# Side-chain swaps in a minibinder for a GXWXG domain-containing protein

The target is a GXWXG domain-containing protein from Lichtheimiaceae, or possibly one domain of it.

Target sequence: MAPTPEEKFAQLIIKKDDPVDPSVEEEIYNQLKPIEPKFLFGKWDGGCLNDGHAEIPGLKEIRWVGINFFSERDVEPVVVLNDAGEHVWYEKLGRAQLRQVMFRGVLSTAMLYDDIPTIDHLRYVNDDLVMGASDIKGSEENGIFYFFLQRQKNN

Starting binder: MYERLLRLARRAFRRYRRRSPGPSNPFGSAADFFYLRSLAWRAAVNPDGRPELLREFDEVLAAIERR

Folding the sequences together gives this model.
């Protein structure tokens, strides 16, 4: 039987350092199901595939590792590793909130940054994994930045 | 305003990248670019905070140019 989009994505993140064409990510993302805001509550580890996107070097430099969703109105979207290996909120890029937003014909949960003109549209992969499409105003020539979040086991 | 400030930030980042060629290792300037993009947006939409935000933008931009 052919793999589902969810199974395809789960396999891609196992080999996240292997090069991938962004069109493959787009095809998978467009088939994924919506999520509600409460699905996200908790702490999640973040990452992205090796698709050449312009955002990747900066996220590696700041050591972005995840997102903390405390409530619909209280989200720390940029959690980084400090020199001691601790997860800390990167305050310079501010906070975020969650709303339901129509994107590519699907009404799902999006993360809206308070201080950056960016909307991250999140969709269901499995109970512990979501895929995100980051739409960055002013950087449309770079295309959508695709990423993933994995639920931390000790939430 | 946002687009003009973002263009300045991109230009400074490109110049920095040319001075420090290497595979995606921007020695702090990519993180500064993220912050510049935030400052540019915040300055564009917040008239009351604009003077301070633009000053901070100029300081961060100058720091990138010095590298």
């Amino acid at each position: 039987m052919a793999p589902t989009p969810e199974e395809k994505f789960a396999q891609l993140i196992i080999k996240k350092d292997d090069p991938v064409d962004p069109s493959v990510e787009e095809e998978i993302y467009n088939q994924l199901k919506p999520i509600e805001p409460k699905f996200l509550f908790g702490k999640w580890d973040g990452g992205c595939l090796n698709d050449g996107h312009a955002e990747i070097p900066g996220l590696k430099e700041i050591r972005w590792v995840g997102i903390n969703f405390f409530s619909e109105r209280d989200v720390e979207p940029v959690v980084v590793l400090n020199d001691a290996g601790e997860h800390v909120w990167y305050e310079k890029l501010g906070r975020a909130q969650l709303r339901q937003v129509m994107f590519r014909g699907v009404l799902s949960t999006a993360m809206l940054y308070d201080d950056i003109p960016t909307i991250d549209h999140l969709r269901y992969v499995n109970d512990d994994l979501v895929m995100g499409a980051s739409d960055i105003k002013g950087s449309e020539e770079n295309g959508i930045f695709y990423f993933f979040l994995q639920r931390q086991k000790n939430n | 305003m946002y687009e003009r400030l973002l263009r300045l930030a991109r230009r400074a980042f490109r110049r920095y990248r040319r001075r420090s060629p290497g595979p995606s290792n921007p020695f702090g300037s990519a993180a500064d670019f993220f912050y510049l993009r935030s400052l540019a947006w915040r300055a564009a939409v917040n008239p009351d905070g604009r003077p301070e935000l633009l000053r901070e933008f100029d300081e961060v931009l100058a720091a990138i140019e010095r590298r």

All structures and binding effects described here are predicted by computation, not measured.

## 1. Y35R

When Y35R is applied to the starting binder, contact with the target should weaken. Y35, on binder helix 2, packs against target K92, whereas the mutant cannot be placed with confidence. An aromatic ring can lie along a lysine's hydrocarbon stem, but arginine brings a like charge, which may explain the loss. The start remains the incumbent.

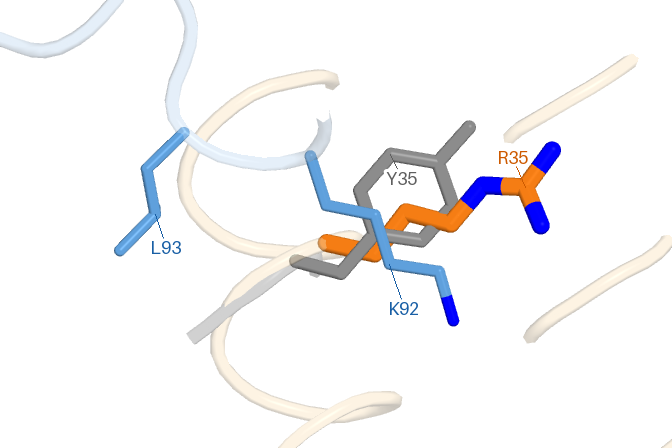
Y35R beside target K92 and L93, with the old side chain gray, the new one orange and target residues blue. These views use one predicted model apiece and draw its polar contacts as dashes; the text follows the consensus of the predictions, so the two can differ.

## 2. A30H

If the binder undergoes A30H, its complex is predicted to form more readily. A30, early in helix 2, offers a backbone hydrogen bond to target E61. Histidine keeps that bond and also packs against target P57, G58 and E61, so the gain plausibly comes from covering surface that a methyl group barely reaches. This mutant becomes the incumbent.

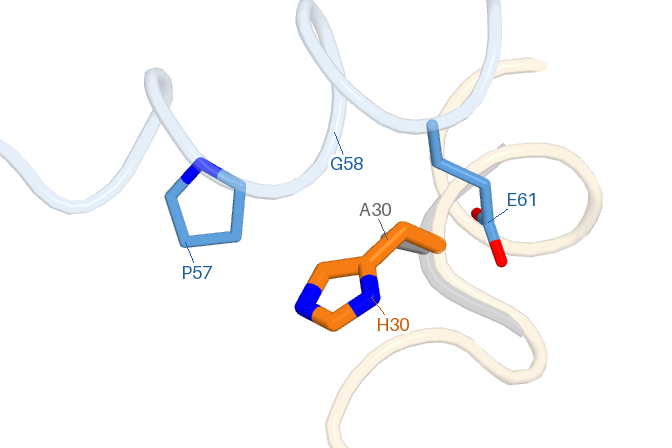
A30H with target P57, G58 and E61.

## 3. H30A, F34L, D58E, E59R

Together, H30A, F34L, D58E and E59R likely leave complex formation unaffected. A30 retains target P57 and E61 but loses G58. On helix 2, F34 lies against target E55, G58, L59, I62 and L93, while leucine reaches only G58 and L93. Binder positions 58 and 59, on helix 3, make no lasting contact before or after. The contacts do not explain why giving up H30 costs nothing here. The incumbent stays.

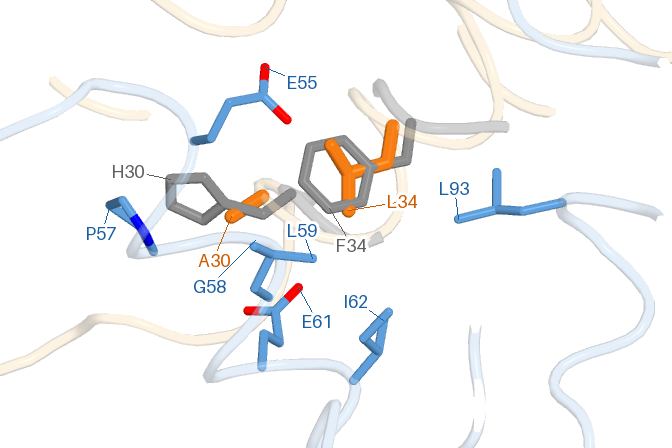
F34L and H30A with target E55, P57, G58, L59, E61, I62 and L93.

## 4. Y2F, L6V, R10H

Compared with the incumbent, Y2F with L6V and R10H is predicted to reduce affinity sharply, and no reliable pose emerges. All lie on helix 1. Y2 packs on target P117 and K137 and hydrogen-bonds to the K137 backbone, L6 rests on target G138, and R10 hydrogen-bonds to the G138 backbone and target S139. Removing the hydroxyl and shortening the other side chains may loosen this loop contact.

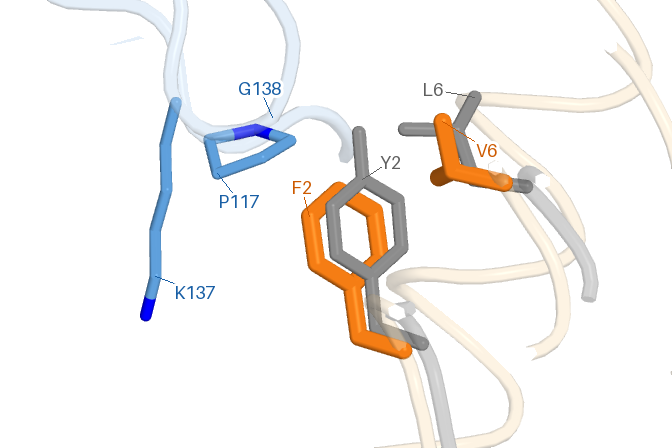
Y2F and L6V with target P117, K137 and G138.

## 5. L6G, F34H, S38V, W41Y

When L6G, F34H, S38V and W41Y are applied, contact should weaken greatly. The mutant's placement is uncertain. Glycine removes the side chain covering target G138, and histidine brings polarity near target L59, I62 and L93. On helix 2, valine cannot reproduce S38's hydrogen bond to the target D115 backbone, and tyrosine offers less surface than W41 spreads over target D115, I116 and P117. Any of these could contribute.

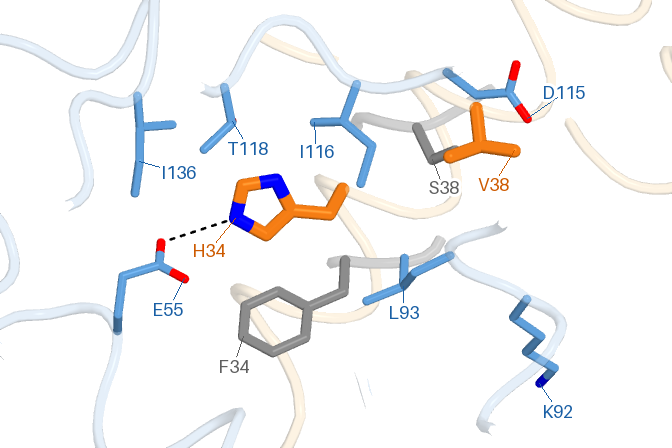
F34H and S38V with target E55, K92, L93, D115, I116, T118 and I136.

## 6. H30E, Y35V, R37H, S38N

With H30E, Y35V, R37H and S38N, the complex is expected to form far less readily, and the model settles on no dependable arrangement. Glutamate may repel target E61, valine offers target K92 no ring, and histidine is unlikely to sustain the salt bridge from helix 2's R37 to target E55. Asparagine also adds bulk where serine bonds to the target D115 backbone.

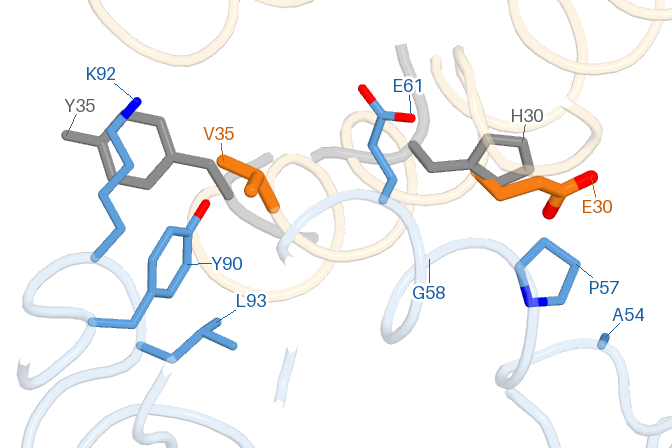
H30E and Y35V with target A54, P57, G58, E61, Y90, K92 and L93.

## 7. S29A

S29A likely leaves complex formation unchanged. S29, at the start of helix 2, only grazes target E61, while A29 makes a backbone hydrogen bond to it. That bond needs no particular side chain, and the serine hydroxyl appears dispensable. The incumbent keeps serine.

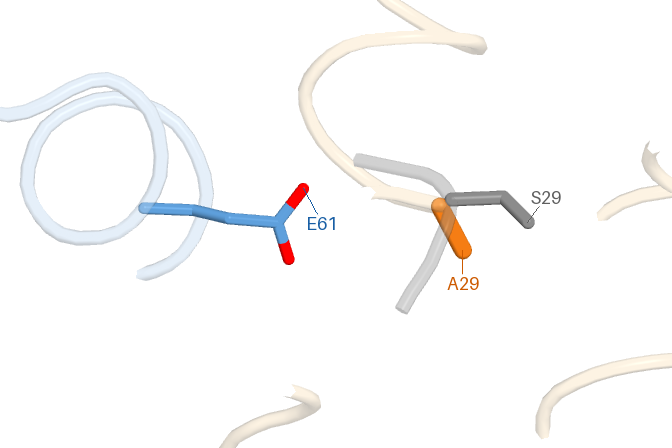
S29A with target E61.

## 8. F34L

F34L alone is predicted to preserve the incumbent's affinity. Leucine packs on target G58 and I62, giving up phenylalanine's contacts with E55, L59 and L93. A smaller hydrophobic side chain seems sufficient for this patch, though the swap is not kept.

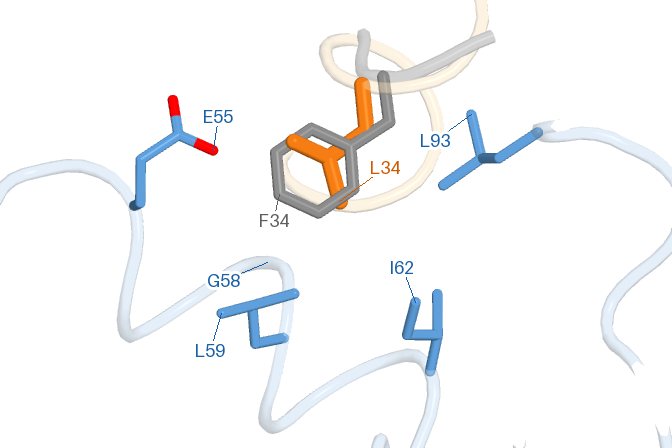
F34L with target E55, G58, L59, I62 and L93.

## 9. Y2H, L6M, R42F

When Y2H, L6M and R42F are applied, contact should become much weaker. No trustworthy pose is found. Histidine may fall short of the target K137 backbone, and methionine puts a more flexible chain over target G138. R42, on helix 2, lies against target D115, so phenylalanine removes a positive charge beside an acid. The individual effects cannot be separated.

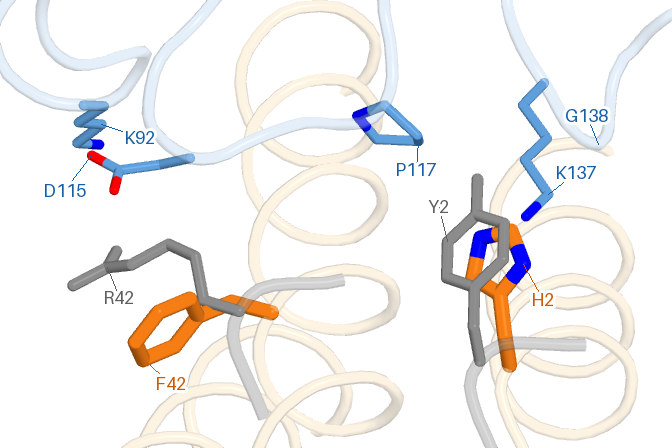
Y2H and R42F with target K92, D115, P117, K137 and G138.

## 10. R10K, H30A, R42E

If the binder takes R10K, H30A and R42E, the complex is predicted to form much less readily, with its geometry left unresolved. Lysine conserves the charge near target G138 and S139, and H30A, which removes the ring at target P57 and G58, is tolerated in mutant 3. Suspicion therefore falls on R42E, which sets an acid against target D115, although it is not tested alone.

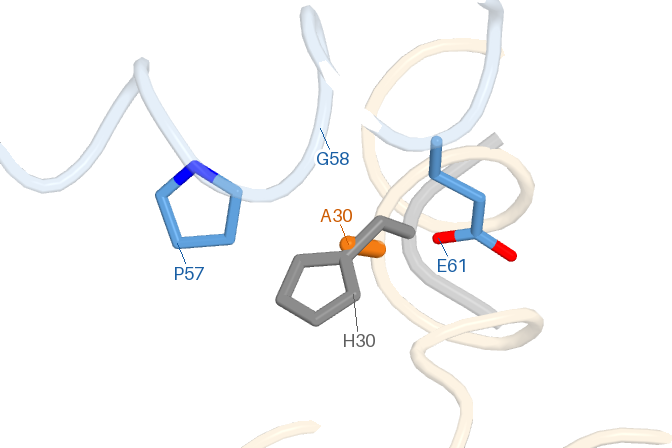
H30A with target P57, G58 and E61.

## 11. R10K, N25T, V45N

The combination of R10K, N25T and V45N likely favors complex formation. K10 keeps the hydrogen bond to the target G138 backbone and trades the S139 bond for a salt bridge with target E141. Binder R37 also gains packing on target P117. Position 25 in the loop and position 45 on helix 2 have no persistent target contact in either form. The salt bridge is a plausible source of the gain, but is not isolated. All three swaps enter the incumbent.

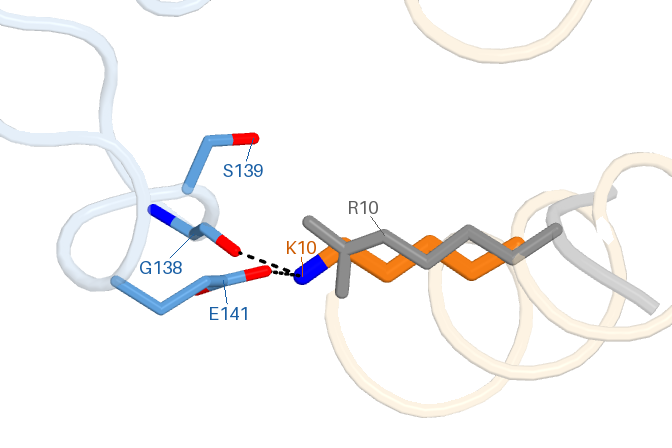
R10K with target G138, S139 and E141.

## 12. F34L

F34L, made on the new incumbent, is predicted to preserve affinity. Of phenylalanine's broad footprint, leucine retains only target G58, and binder H30 loses its own G58 contact. Again, the extent of packing here seems a poor guide to the outcome. The incumbent retains F34.

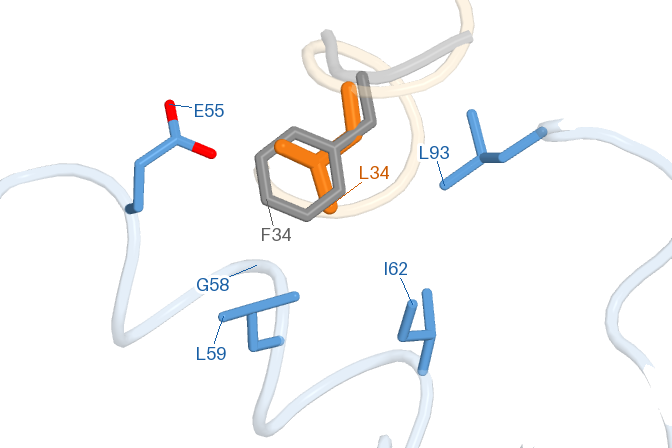
F34L with target E55, G58, L59, I62 and L93.

## 13. L6I, S29A, Y35L, S38I

When L6I, S29A, Y35L and S38I are applied, contact should weaken substantially. I6 only brushes target G138, and L35 loses target K92. I38 exchanges serine's hydrogen bond for packing on target L93 and I116. Meanwhile, binder F34 loses target L59, and R37 loses target P117 and I136, suggesting that the bulkier I38 may displace helix 2. A29 again bonds to target E61 through its backbone and, being neutral alone, is the least likely cause.

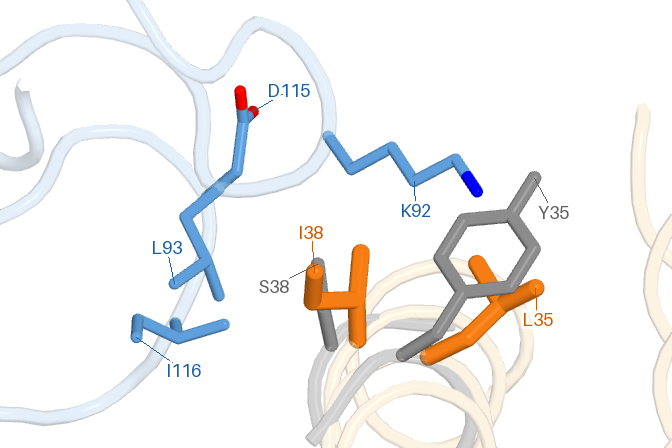
S38I and Y35L with target K92, L93, D115 and I116.

## 14. F13Y, A31G, F34L, S38A

If the binder undergoes F13Y, A31G, F34L and S38A, its complex is expected to form more readily. On helix 1, Y13 lightly touches target A54 and P57, where phenylalanine has no stable contact. On helix 2, G31 keeps alanine's backbone bond to target E61, L34 packs on target G58 and L59, and A38 packs on target I116 instead of bonding to D115.

Binder R42 gains a salt bridge with target D115 and a hydrogen bond to the target K92 backbone. H30 loses G58 and a hydrogen bond to E61, though its backbone bond persists, and R37 loses P117. Smaller side chains may let helix 2 settle differently, but no single swap can be credited. This mutant becomes the incumbent.

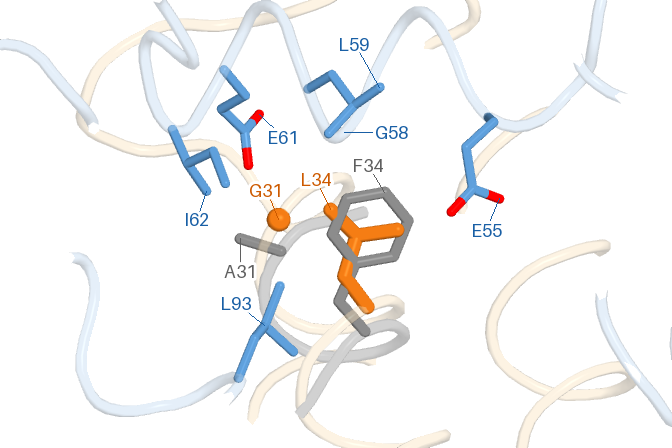
F34L and A31G with target E55, G58, L59, E61, I62 and L93.

## 15. K10F, H30W, L34R, Y35H

K10F with H30W, L34R and Y35H likely disfavors complex formation strongly, and the pose is too uncertain to read. Phenylalanine cannot form K10's bonds to target G138 and E141. Tryptophan may crowd target P57 and E61, arginine puts a charge against target G58 and L59, and histidine offers target K92 a smaller ring.

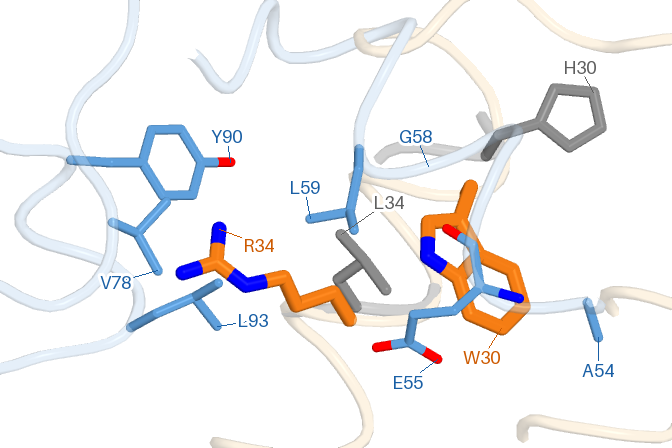
H30W and L34R, laid onto the earlier design's pose, with target A54, E55, G58, L59, V78, Y90 and L93.

## 16. K10Y, L34T, W41A

Relative to the incumbent, K10Y with L34T and W41A is predicted to reduce affinity steeply. Y10 hydrogen-bonds to target S139 but forfeits the G138 bond and E141 salt bridge. T34 touches target L93 instead of G58 and L59, and A41 keeps only target P117, losing D115 and I116. Lost charge pairing and reduced hydrophobic cover probably both matter.

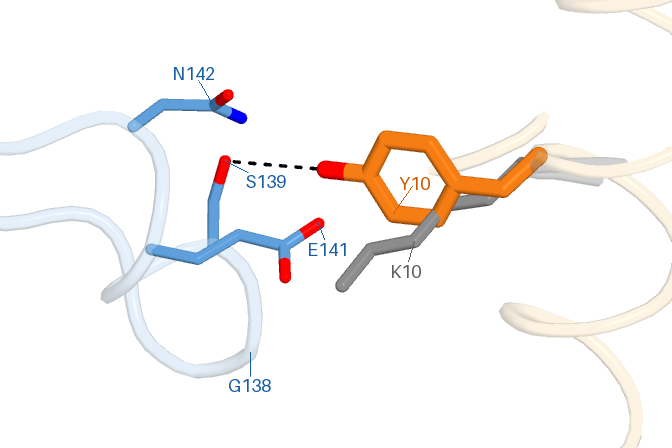
K10Y with target G138, S139, E141 and N142.

## What the predictions favor

Mutant 14 is the best design, with a confidently modelled interface and far better predicted binding than the start. It carries R10K, F13Y, N25T, A30H, A31G, F34L, S38A and V45N.

Final binder: MYERLLRLAKRAYRRYRRRSPGPSTPFGSHGDFLYLRALAWRAANNPDGRPELLREFDEVLAAIERR

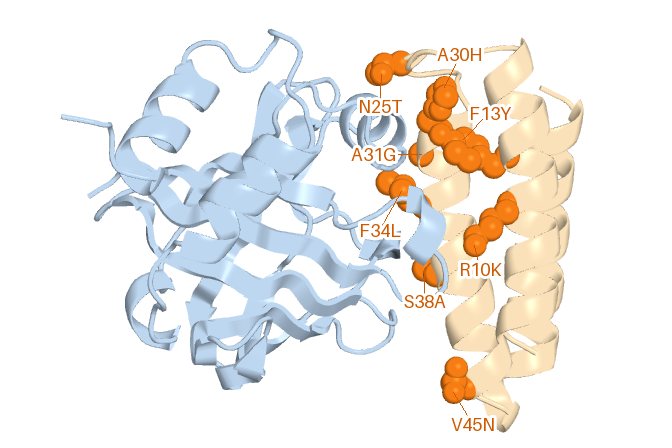
The whole final complex, with the target pale blue, the binder pale orange and side chains that differ from the start as orange spheres.

On helix 1, the predictions favor Y2 and L6 against target P117, K137 and G138, with a positive side chain at position 10. The best design uses lysine there to reach target E141.

At the start of helix 2, backbone groups at positions 29 to 31 bond to target E61. H30 adds packing on target P57 and E61, and binder P23 in the loop rests on target P57 and K60. Further along, the favored pattern is leucine or phenylalanine at 34 over target G58 and L59, tyrosine at 35 against target K92, a small residue at 38, and tryptophan at 41 across target D115 to P117. R37 and R42 pair with target E55 and D115, respectively.

The clearest swap to avoid is Y35R, which is predicted to hurt on its own. The other warnings come from combined swaps and are less certain: acids at 30 or 42, aromatic rings at 10, polar or charged residues at 34, larger side chains at 38, and trimming Y2, L6, R37 or W41.